A lysine on a surface loop lay at the center of the site that this antibody Fv occupied on its target, a nitroreductase/quinone reductase family protein from Nocardia. All structures and binding effects described here were predicted by computation, and none was measured.

Target sequence: MVIITTTGAKSGRAITNPLVYLPDGDRIVLIASNGGADKHPAWYFNLLADPELTLEVGSETYRGKAELVADPERTALYDRMVERLPGFAEYRDKTSREIPVFAVYRTS

Starting Fv: VH: QVQLVQSGAEVKKPGASVKVSCKASGYTSIIAFLNWVRQAPGQGLEWMGEIFILDATTYYDEKFQGRVTMTRDTSISTAYMELSRLRSDDTAVYYCARHRLYGGILELYWGQGTTVTVSS VL: DIQMTQSPSFLSASVGDRVTITCRASQSIDDDLAWYQQKPEKAPKRLIYKASTLDSGVPSRFSGSGSGTEFTLTISSLQPEDFATYYCQQYFSTVETFGQGTKLEIK

A model of the two together, with the target as the first chain:
């Protein structure tokens, strides 16, 4: 579980979202599955508008920068999340939208 | 300054489709939302949907789902709204409006409007 | 969809009057509310966003207040150029919605 804080793309407010994440070495991976809904979650647009965010992982809080992941890496990272949390396969099956994947790198 | 210039007035018959264009000029970013809003004669403003210019993601009001398609071509800074199976009550002025948050300011620009008349 | 209800729908006033228009949301929209002015055959012009932030070039006689579900646009001393239709709009949700409008006419 990670708690991310992004800048609202329209409101400019700090927006907090609790997410499951995929650990990947020096970065973490966020998947914009939105529970398999046909619309992207708001934090997807927030990160594209301002890729800087605050992350809280366990007792540690730090700043990061998100990058959108292109295929084929996007699919590979999604498949690794499915291995960890099989419910993500159901999310992918529920929608025809291509589910975005972000890699987040620590900046502070 | 961003300026939005829309295509000219259209006269259509019931059952036809219309495609309205909205061209941006000036300093602009593809990290922006472009909205389509219409106004029937003597009526209020009606939000139809939006497109996120960067990735072409669209959201439509349920009223228009299945009849509206919003697209864009970033190479010519132009967005499009196409409305199919037109009816007489689709007669309206159609506006594009572009916004993004930049420097703590919610920037907003409107097109001049495009009159679409649907009559037999 | 979040419903936006304006009150009154129609208002007659004289130059120099203080005018108040209200907008109520069917659920909380925090302060993600804008006010627009529209004159006949013109595109809407935004006056206020974030409930109370005046847009650039908007006269200081315009002010906005409120948060949550109830919002107010006030014109402190009405001028001849202020006779128009006014709309509120929420942009809290992805599907944005407008109030039905308030037509402000000269008495």
């Amino acid at each position: 579980m990670v708690i991310i804080t992004t800048t609202g793309a329209k409101s400019g407010r700090a927006i907090t979202n609790p997410l499951v994440y995929l650990p990947d070495g020096d970065r973490i991976v966020l998947i914009a599955s939105n529970g398999g809904a046909d619309k992207h979650p708001a934090w997807y647009f927030n990160l594209l508008a301002d890729p800087e965010l605050t992350l809280e992982v366990g007792s540690e809080t730090y700043r990061g920068k998100a990058e959108l992941v292109a295929d084929p890496e996007r699919t590979a990272l999604y498949d690794r999340m499915v291995e960890r949390l099989p419910g993500f396969a159901e999310y992918r099956d529920k929608t025809s939208r291509e589910i975005p994947v972000f890699a987040v790198y620590r900046t502070s | 300054q961003v300026q939005l210039v829309q295509s000219g007035a259209e006269v259509k018959k019931p059952g036809a489709s219309v495609k309205v264009s909205c061209k941006a000029s000036g300093y602009t970013s593809i990290i922006a939302f472009l909205n389509w809003v219409r106004q029937a004669p003597g009526q209020g403003l009606e939000w139809m949907g939006e497109i996120f210019i960067l990735d072409a993601t669209t959201y439509y009001d349920e009223k228009f789902q299945g009849r509206v398609t919003m697209t864009r071509d970033t190479s010519i800074s132009t967005a499009y709204m196409e409305l199919s199976r037109l009816r007489s009550d689709d007669t309206a002025v159609y506006y594009c409006a572009r916004h993004r948050l930049y420097g703590g300011i919610l920037e907003l620009y409107w097109g001049q409007g495009t009159t679409v008349t649907v009559s037999s | 969809d979040i419903q936006m209800t304006q009150s009154p729908s129609f208002l007659s006033a004289s130059v120099g009057d203080r005018v108040t228009i209200t907008c109520r949301a069917s659920q909380s929209i925090d302060d993600d509310l804008a006010w627009y002015q529209q004159k006949p055959e013109k595109a809407p012009k935004r006056l206020i966003y974030k409930a109370s932030t005046l847009d650039s070039g908007v006269p200081s006689r315009f002010s906005g207040s409120g948060s949550g579900t109830e919002f107010t646009l006030t014109i402190s001393s009405l001028q001849p150029e202020d006779f128009a239709t006014y709309y509120c709009q929420q942009y809290f949700s992805t599907v944005e919605t407008f109030g039905q409008g308030t037509k402000l006419e000269i008495k």

Heavy- and light-chain residues carry the prefixes H: and L:, and target residues carry none. Numbering is sequential along each chain.

In the starting model, that lysine, K10, formed salt bridges with H:E50 and L:E96 and lay against H:F33, H:H99 and L:Y91. Nearby R13 paired with the CDR-L1 aspartates L:D30, L:D31 and L:D32, while CDR-H1 and CDR-H2 covered a helical patch comprising Y44, F45, L48 and A49. Each variant was compared with its parent sequence, the best design at that point.

H:I31Y replaced a CDR-H1 isoleucine that rested on A49. Our calculations indicated that it strongly disfavored complex formation. No reliable pose emerged, so crowding of the helix by the larger ring remained only a possible explanation.

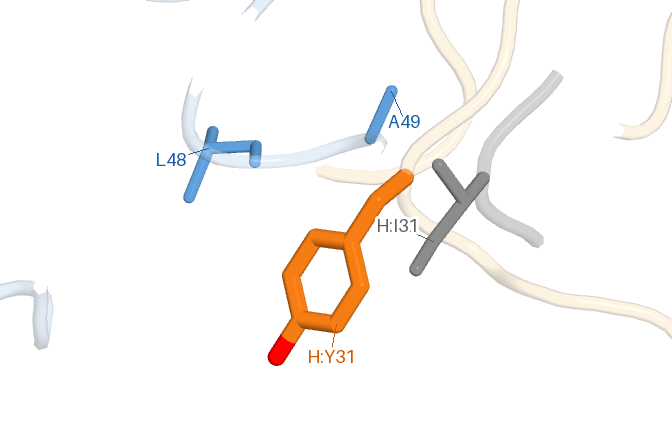
H:I31Y beside L48 and A49, with the old side chain in gray, the new one in orange and target residues in blue. Only one of the repeated predictions is pictured each time, with dashes for its possible hydrogen bonds; only those that persist from model to model count as bonds in the text.

H:L101S changed the CDR-H3 leucine that contacted A9. Predicted affinity fell below that of the parent sequence. The complex could not be modelled with confidence, but a small polar serine would plausibly cover less of the target loop than leucine did.

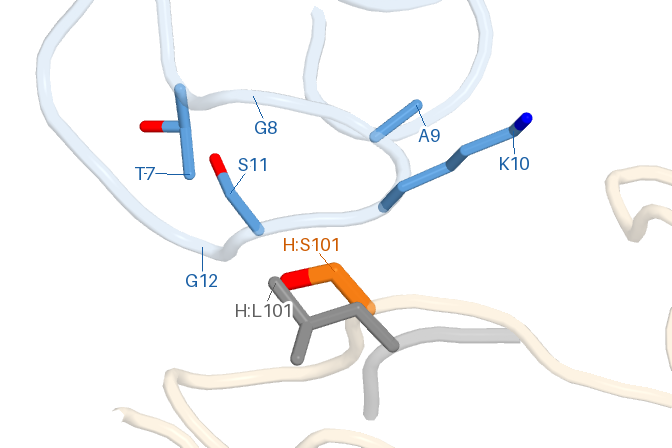
H:L101S with target residues T7 through G12.

H:E50Q+H:L101W altered a salt-bridge partner of K10 together with the leucine on A9. Computed target engagement was greatly reduced, and the binding geometry was uncertain. Loss of charge beside the lysine and the bulk of tryptophan could both have contributed.

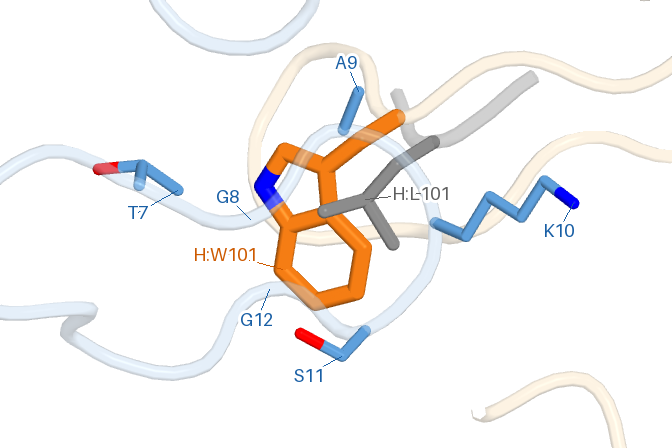
H:L101W with target residues T7 through G12.

H:L101W+L:D32G combined the same change at the A9 contact with removal of an aspartate side chain that touched S11 and paired with R13. Predicted affinity was diminished relative to the parent sequence. Without a dependable pose or either mutation alone, the cost could not be assigned to one position.

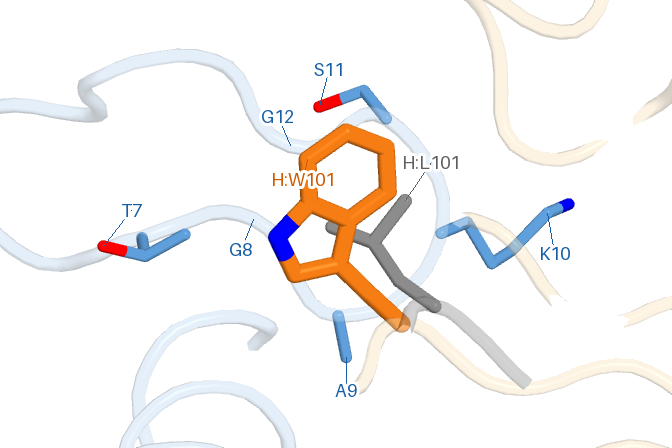
The H:L101W mutation of H:L101W+L:D32G, shown with target residues T7 through G12.

H:L106Y enlarged a CDR-H3 leucine that only grazed K10. The variant was predicted to be a weaker binder than the parent sequence. Its placement was unresolved, although the already crowded surroundings of K10 may have left little room for another ring.

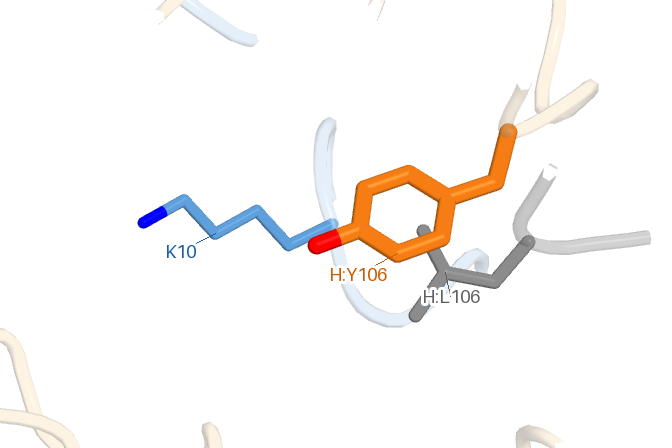
H:L106Y near target residue K10.

L:D30I replaced an aspartate that both lay against R13 and formed a salt bridge with it. Its computed binding was judged better, and it became the parent sequence. Isoleucine kept the packing without the charge. With L:D31 and L:D32 still pairing with the arginine, nonpolar contact was probably more useful here than another carboxylate.

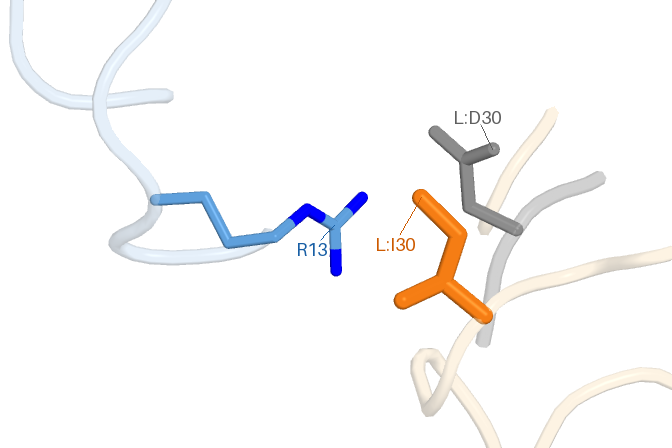
L:D30I beside target residue R13.

L:I30Y+L:E96T changed that isoleucine on R13 and the CDR-L3 glutamate paired with K10. Calculations indicated that the combination was roughly neutral toward complex formation, and it was not carried forward. Tyrosine still lay against R13, threonine made no persistent target contact, and a hydrogen bond from H:T57 to H40 disappeared. Either the L:E96 salt bridge was dispensable or the mutations offset each other.

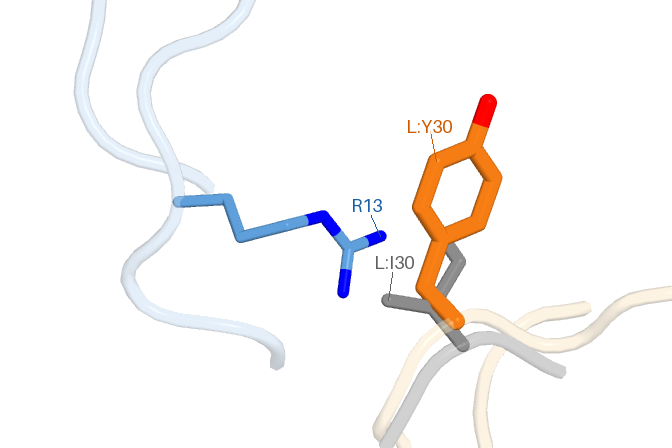
L:I30Y beside target residue R13.

H:I31Y+L:I30Y replaced isoleucines that contacted L48 and R13, respectively, in the parent sequence. Predicted affinity sank far below that of the parent, and no trustworthy pose was obtained. The earlier H:I31Y result suggested that the heavy-chain mutation accounted for at least part of the loss.

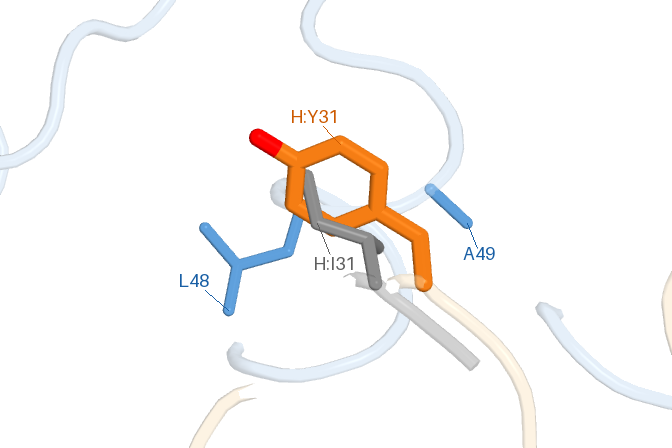
The H:I31Y mutation of H:I31Y+L:I30Y, shown with L48 and A49.

H:I31Y was then tested alone on the L:D30I background, where H:I31 rested on L48. Modelled target engagement was reduced. Tyrosine still reached L48, but H:F52 lost its contact with Y44, suggesting that the larger side chain disturbed neighboring packing on the helix.

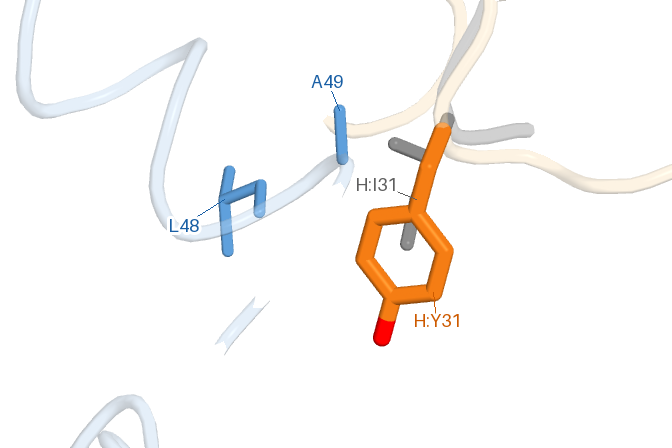
H:I31Y with target residues L48 and A49.

H:F33E+L:D32N replaced the phenylalanine lying against K10 and F45 and the aspartate that touched S11 and paired with R13. Predicted affinity was sharply diminished, and the Fv could not be placed reliably. A glutamate near K10 apparently did not compensate for the combined removal of aromatic packing and the charge facing R13.

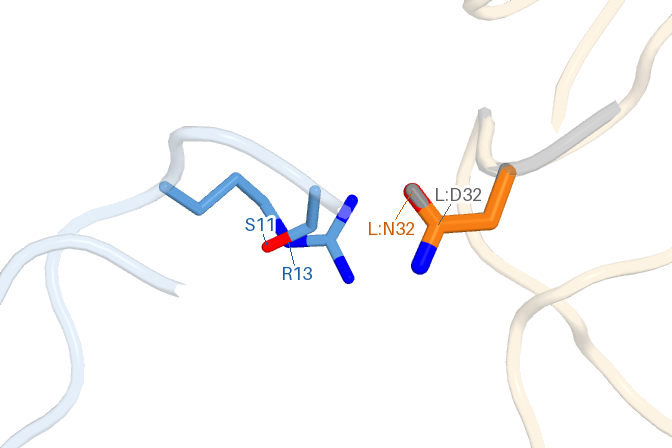
L:D32N with S11 and R13, the variant superimposed on the pose of the earlier design.

L:D32L changed only the aspartate at S11 and R13. The variant was expected to bind more weakly than the parent sequence. Leucine kept the S11 contact and H:L101 gained one with G12, but the R13 salt bridge was lost, as was a hydrogen bond from L:K50 to the S11 backbone. Unlike position L:30, this position appeared to need its charge.

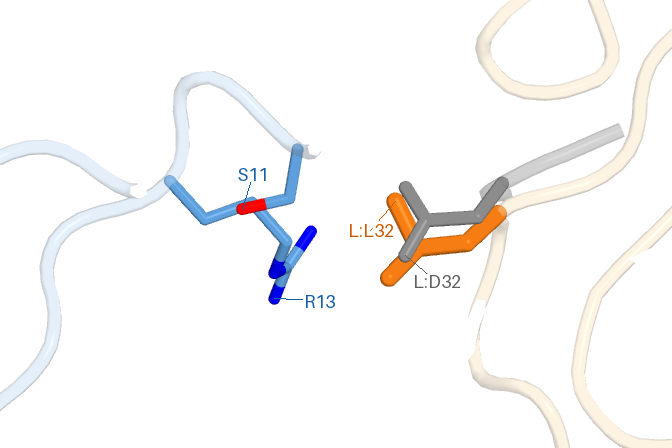
L:D32L with target residues S11 and R13.

L:D32E lengthened the same partner of S11 and R13 by one methylene. Its predicted binding was judged worse. Glutamate preserved both interactions, yet L:D31 lost its salt bridge to R13, H:T57 its hydrogen bond to H40, and H:F52 its contact with Y44. Accommodating the longer acid may have shifted the Fv, implying that reach mattered as well as charge.

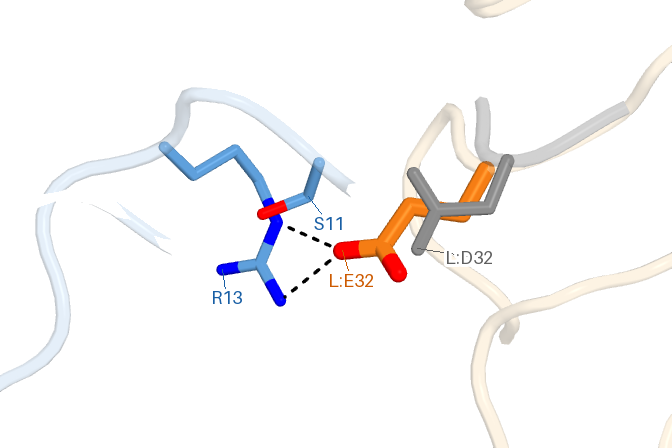
L:D32E with target residues S11 and R13.

H:F33W+H:D55S enlarged the ring on K10 and F45 and shortened a CDR-H2 aspartate that hydrogen-bonded to H40 and Y44 and leaned on the latter. Our calculations indicated that the pair disfavored complex formation. Tryptophan retained the ring's contacts and serine still touched Y44, but the hydrogen bonds vanished and H:F52 parted from Y44. The missing bonds were a plausible cause, though a cost from tryptophan could not be excluded.

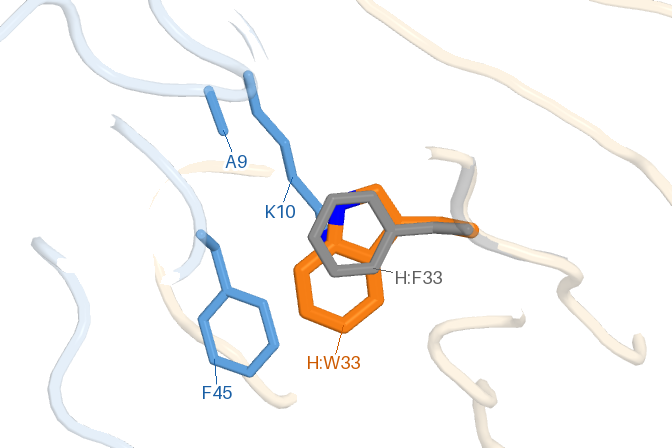
H:F33W with target residues A9, K10 and F45.

H:L34M+L:D31E changed a CDR-H1 leucine with no lasting target contact and an aspartate paired with R13. Predicted affinity rose, and both mutations entered the parent sequence. Neither new residue engaged the target steadily. Elsewhere, H:L101 gained contacts with T7 and A49, and H:L106 settled against K10, while the hydrogen bonds from H:T57 to H40 and from L:K50 to S11 were lost, along with L:D32 packing against S11. Closer seating of CDR-H3 may have outweighed these losses, but the effect was indirect and neither mutation could be credited alone.

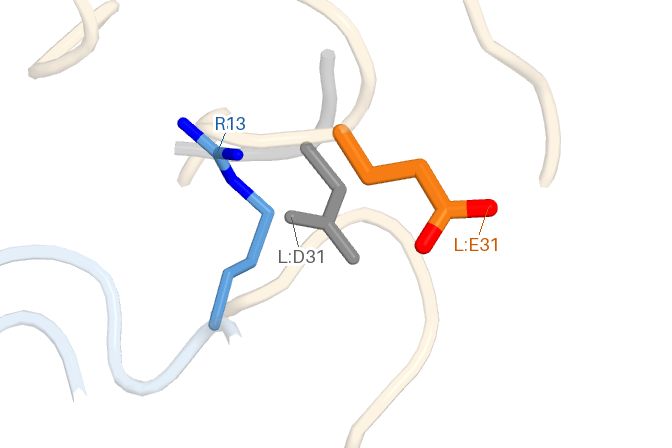
L:D31E near target residue R13.

H:L54F replaced a CDR-H2 leucine that only brushed Y44 and L48. Computed target engagement improved, and the variant became the parent sequence. Phenylalanine packed against L48 and reached L68 on a nearby strand, although L:K50 lost a contact with G12. The larger ring probably covered hydrophobic surface that leucine could not span.

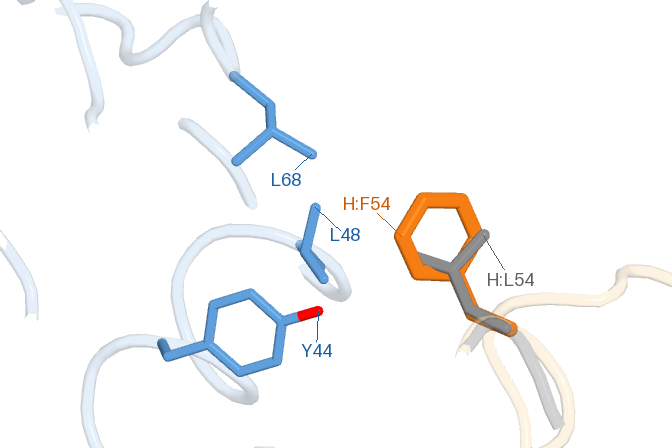
H:L54F with target residues Y44, L48 and L68.

H:F54Y+L:D32S added a hydroxyl to the ring on L48 and L68 and replaced the aspartate paired with R13. Predicted affinity was diminished. Tyrosine kept both leucine contacts and L:K50 regained G12, whereas serine only skimmed S11 and R13. Loss of the salt bridge fitted the L:D32L result, but the hydroxyl's own effect was not isolated.

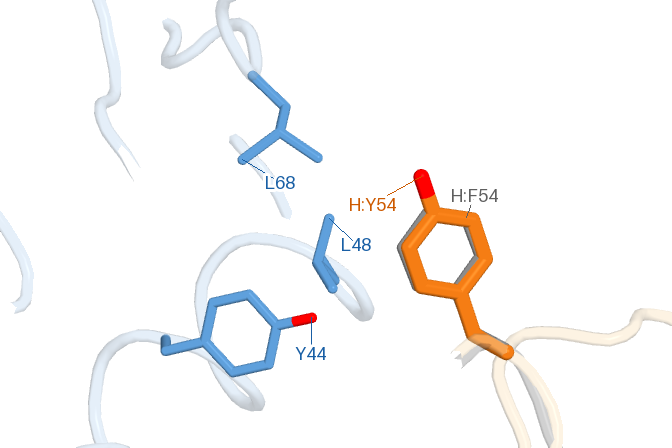
H:F54Y with target residues Y44, L48 and L68.

L:I30W placed tryptophan where isoleucine had lain against R13. The variant was modelled as a weaker binder than the parent sequence. The indole still touched R13, but H:L101 lost T7 and A49, and H:L106 lost K10. So large a side chain may have eased CDR-H3 away from the target.

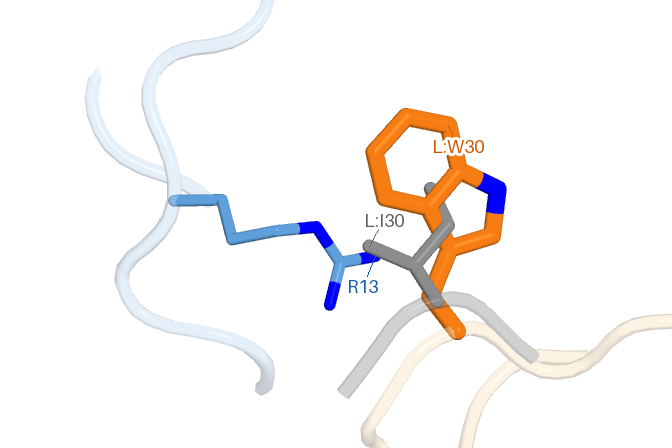
L:I30W beside target residue R13.

H:F52M replaced the CDR-H2 phenylalanine that contacted F45 and L48. Its computed binding was judged far worse. Methionine kept only F45, and H:L101 no longer reached A49. A slender, flexible side chain apparently could not span the helical patch as the rigid ring had.

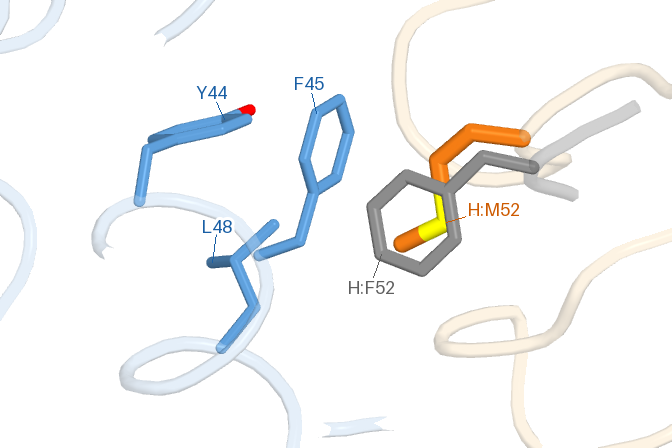
H:F52M with target residues Y44, F45 and L48.

The best design overall was H:L34M+H:L54F+L:D30I+L:D31E, which was predicted to bind far better than the starting Fv and had a confidently modelled interface.

Final Fv: VH: QVQLVQSGAEVKKPGASVKVSCKASGYTSIIAFMNWVRQAPGQGLEWMGEIFIFDATTYYDEKFQGRVTMTRDTSISTAYMELSRLRSDDTAVYYCARHRLYGGILELYWGQGTTVTVSS VL: DIQMTQSPSFLSASVGDRVTITCRASQSIIEDLAWYQQKPEKAPKRLIYKASTLDSGVPSRFSGSGSGTEFTLTISSLQPEDFATYYCQQYFSTVETFGQGTKLEIK

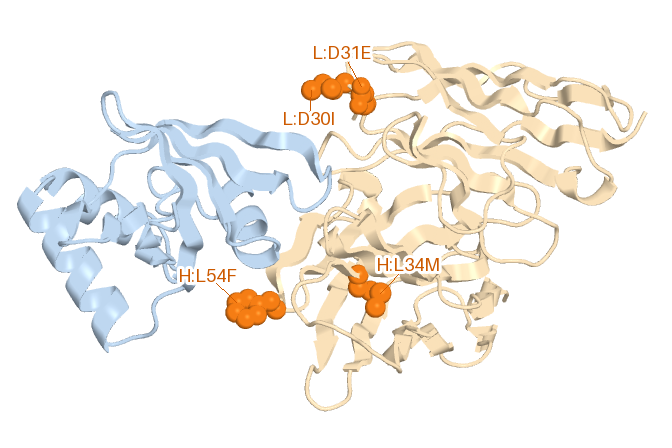
The final complex, with the target in pale blue, the Fv in pale orange and side chains that differ from the start as orange spheres.

Taken together, the predictions favored a binder that enclosed K10, paired with R13 and covered the helical patch with nonpolar side chains. Around K10, the best design combined the acids H:E50 and L:E96 with packing from H:F33, H:H99, H:L106 and L:Y91, although neither acid was tested alone and L:E96 was replaced without net cost in one double mutant. At R13, the preferred arrangement was a short acid at L:32 and a moderately sized hydrophobic residue at L:30. Over the helix, the models favored phenylalanine at H:52 and H:54 to cover F45, L48 and the adjacent L68, isoleucine at H:31, and probably aspartate at H:55 to hydrogen-bond with H40 and Y44. Leucine at H:101 linked the loop to the helix, and H:M34 and L:E31 were favored as a pair without steady contacts of their own. The predictions argued against tyrosine at H:31 or H:106, tryptophan at L:30, serine and possibly tryptophan at H:101, removing the ring at H:52, and either neutralizing or lengthening L:D32.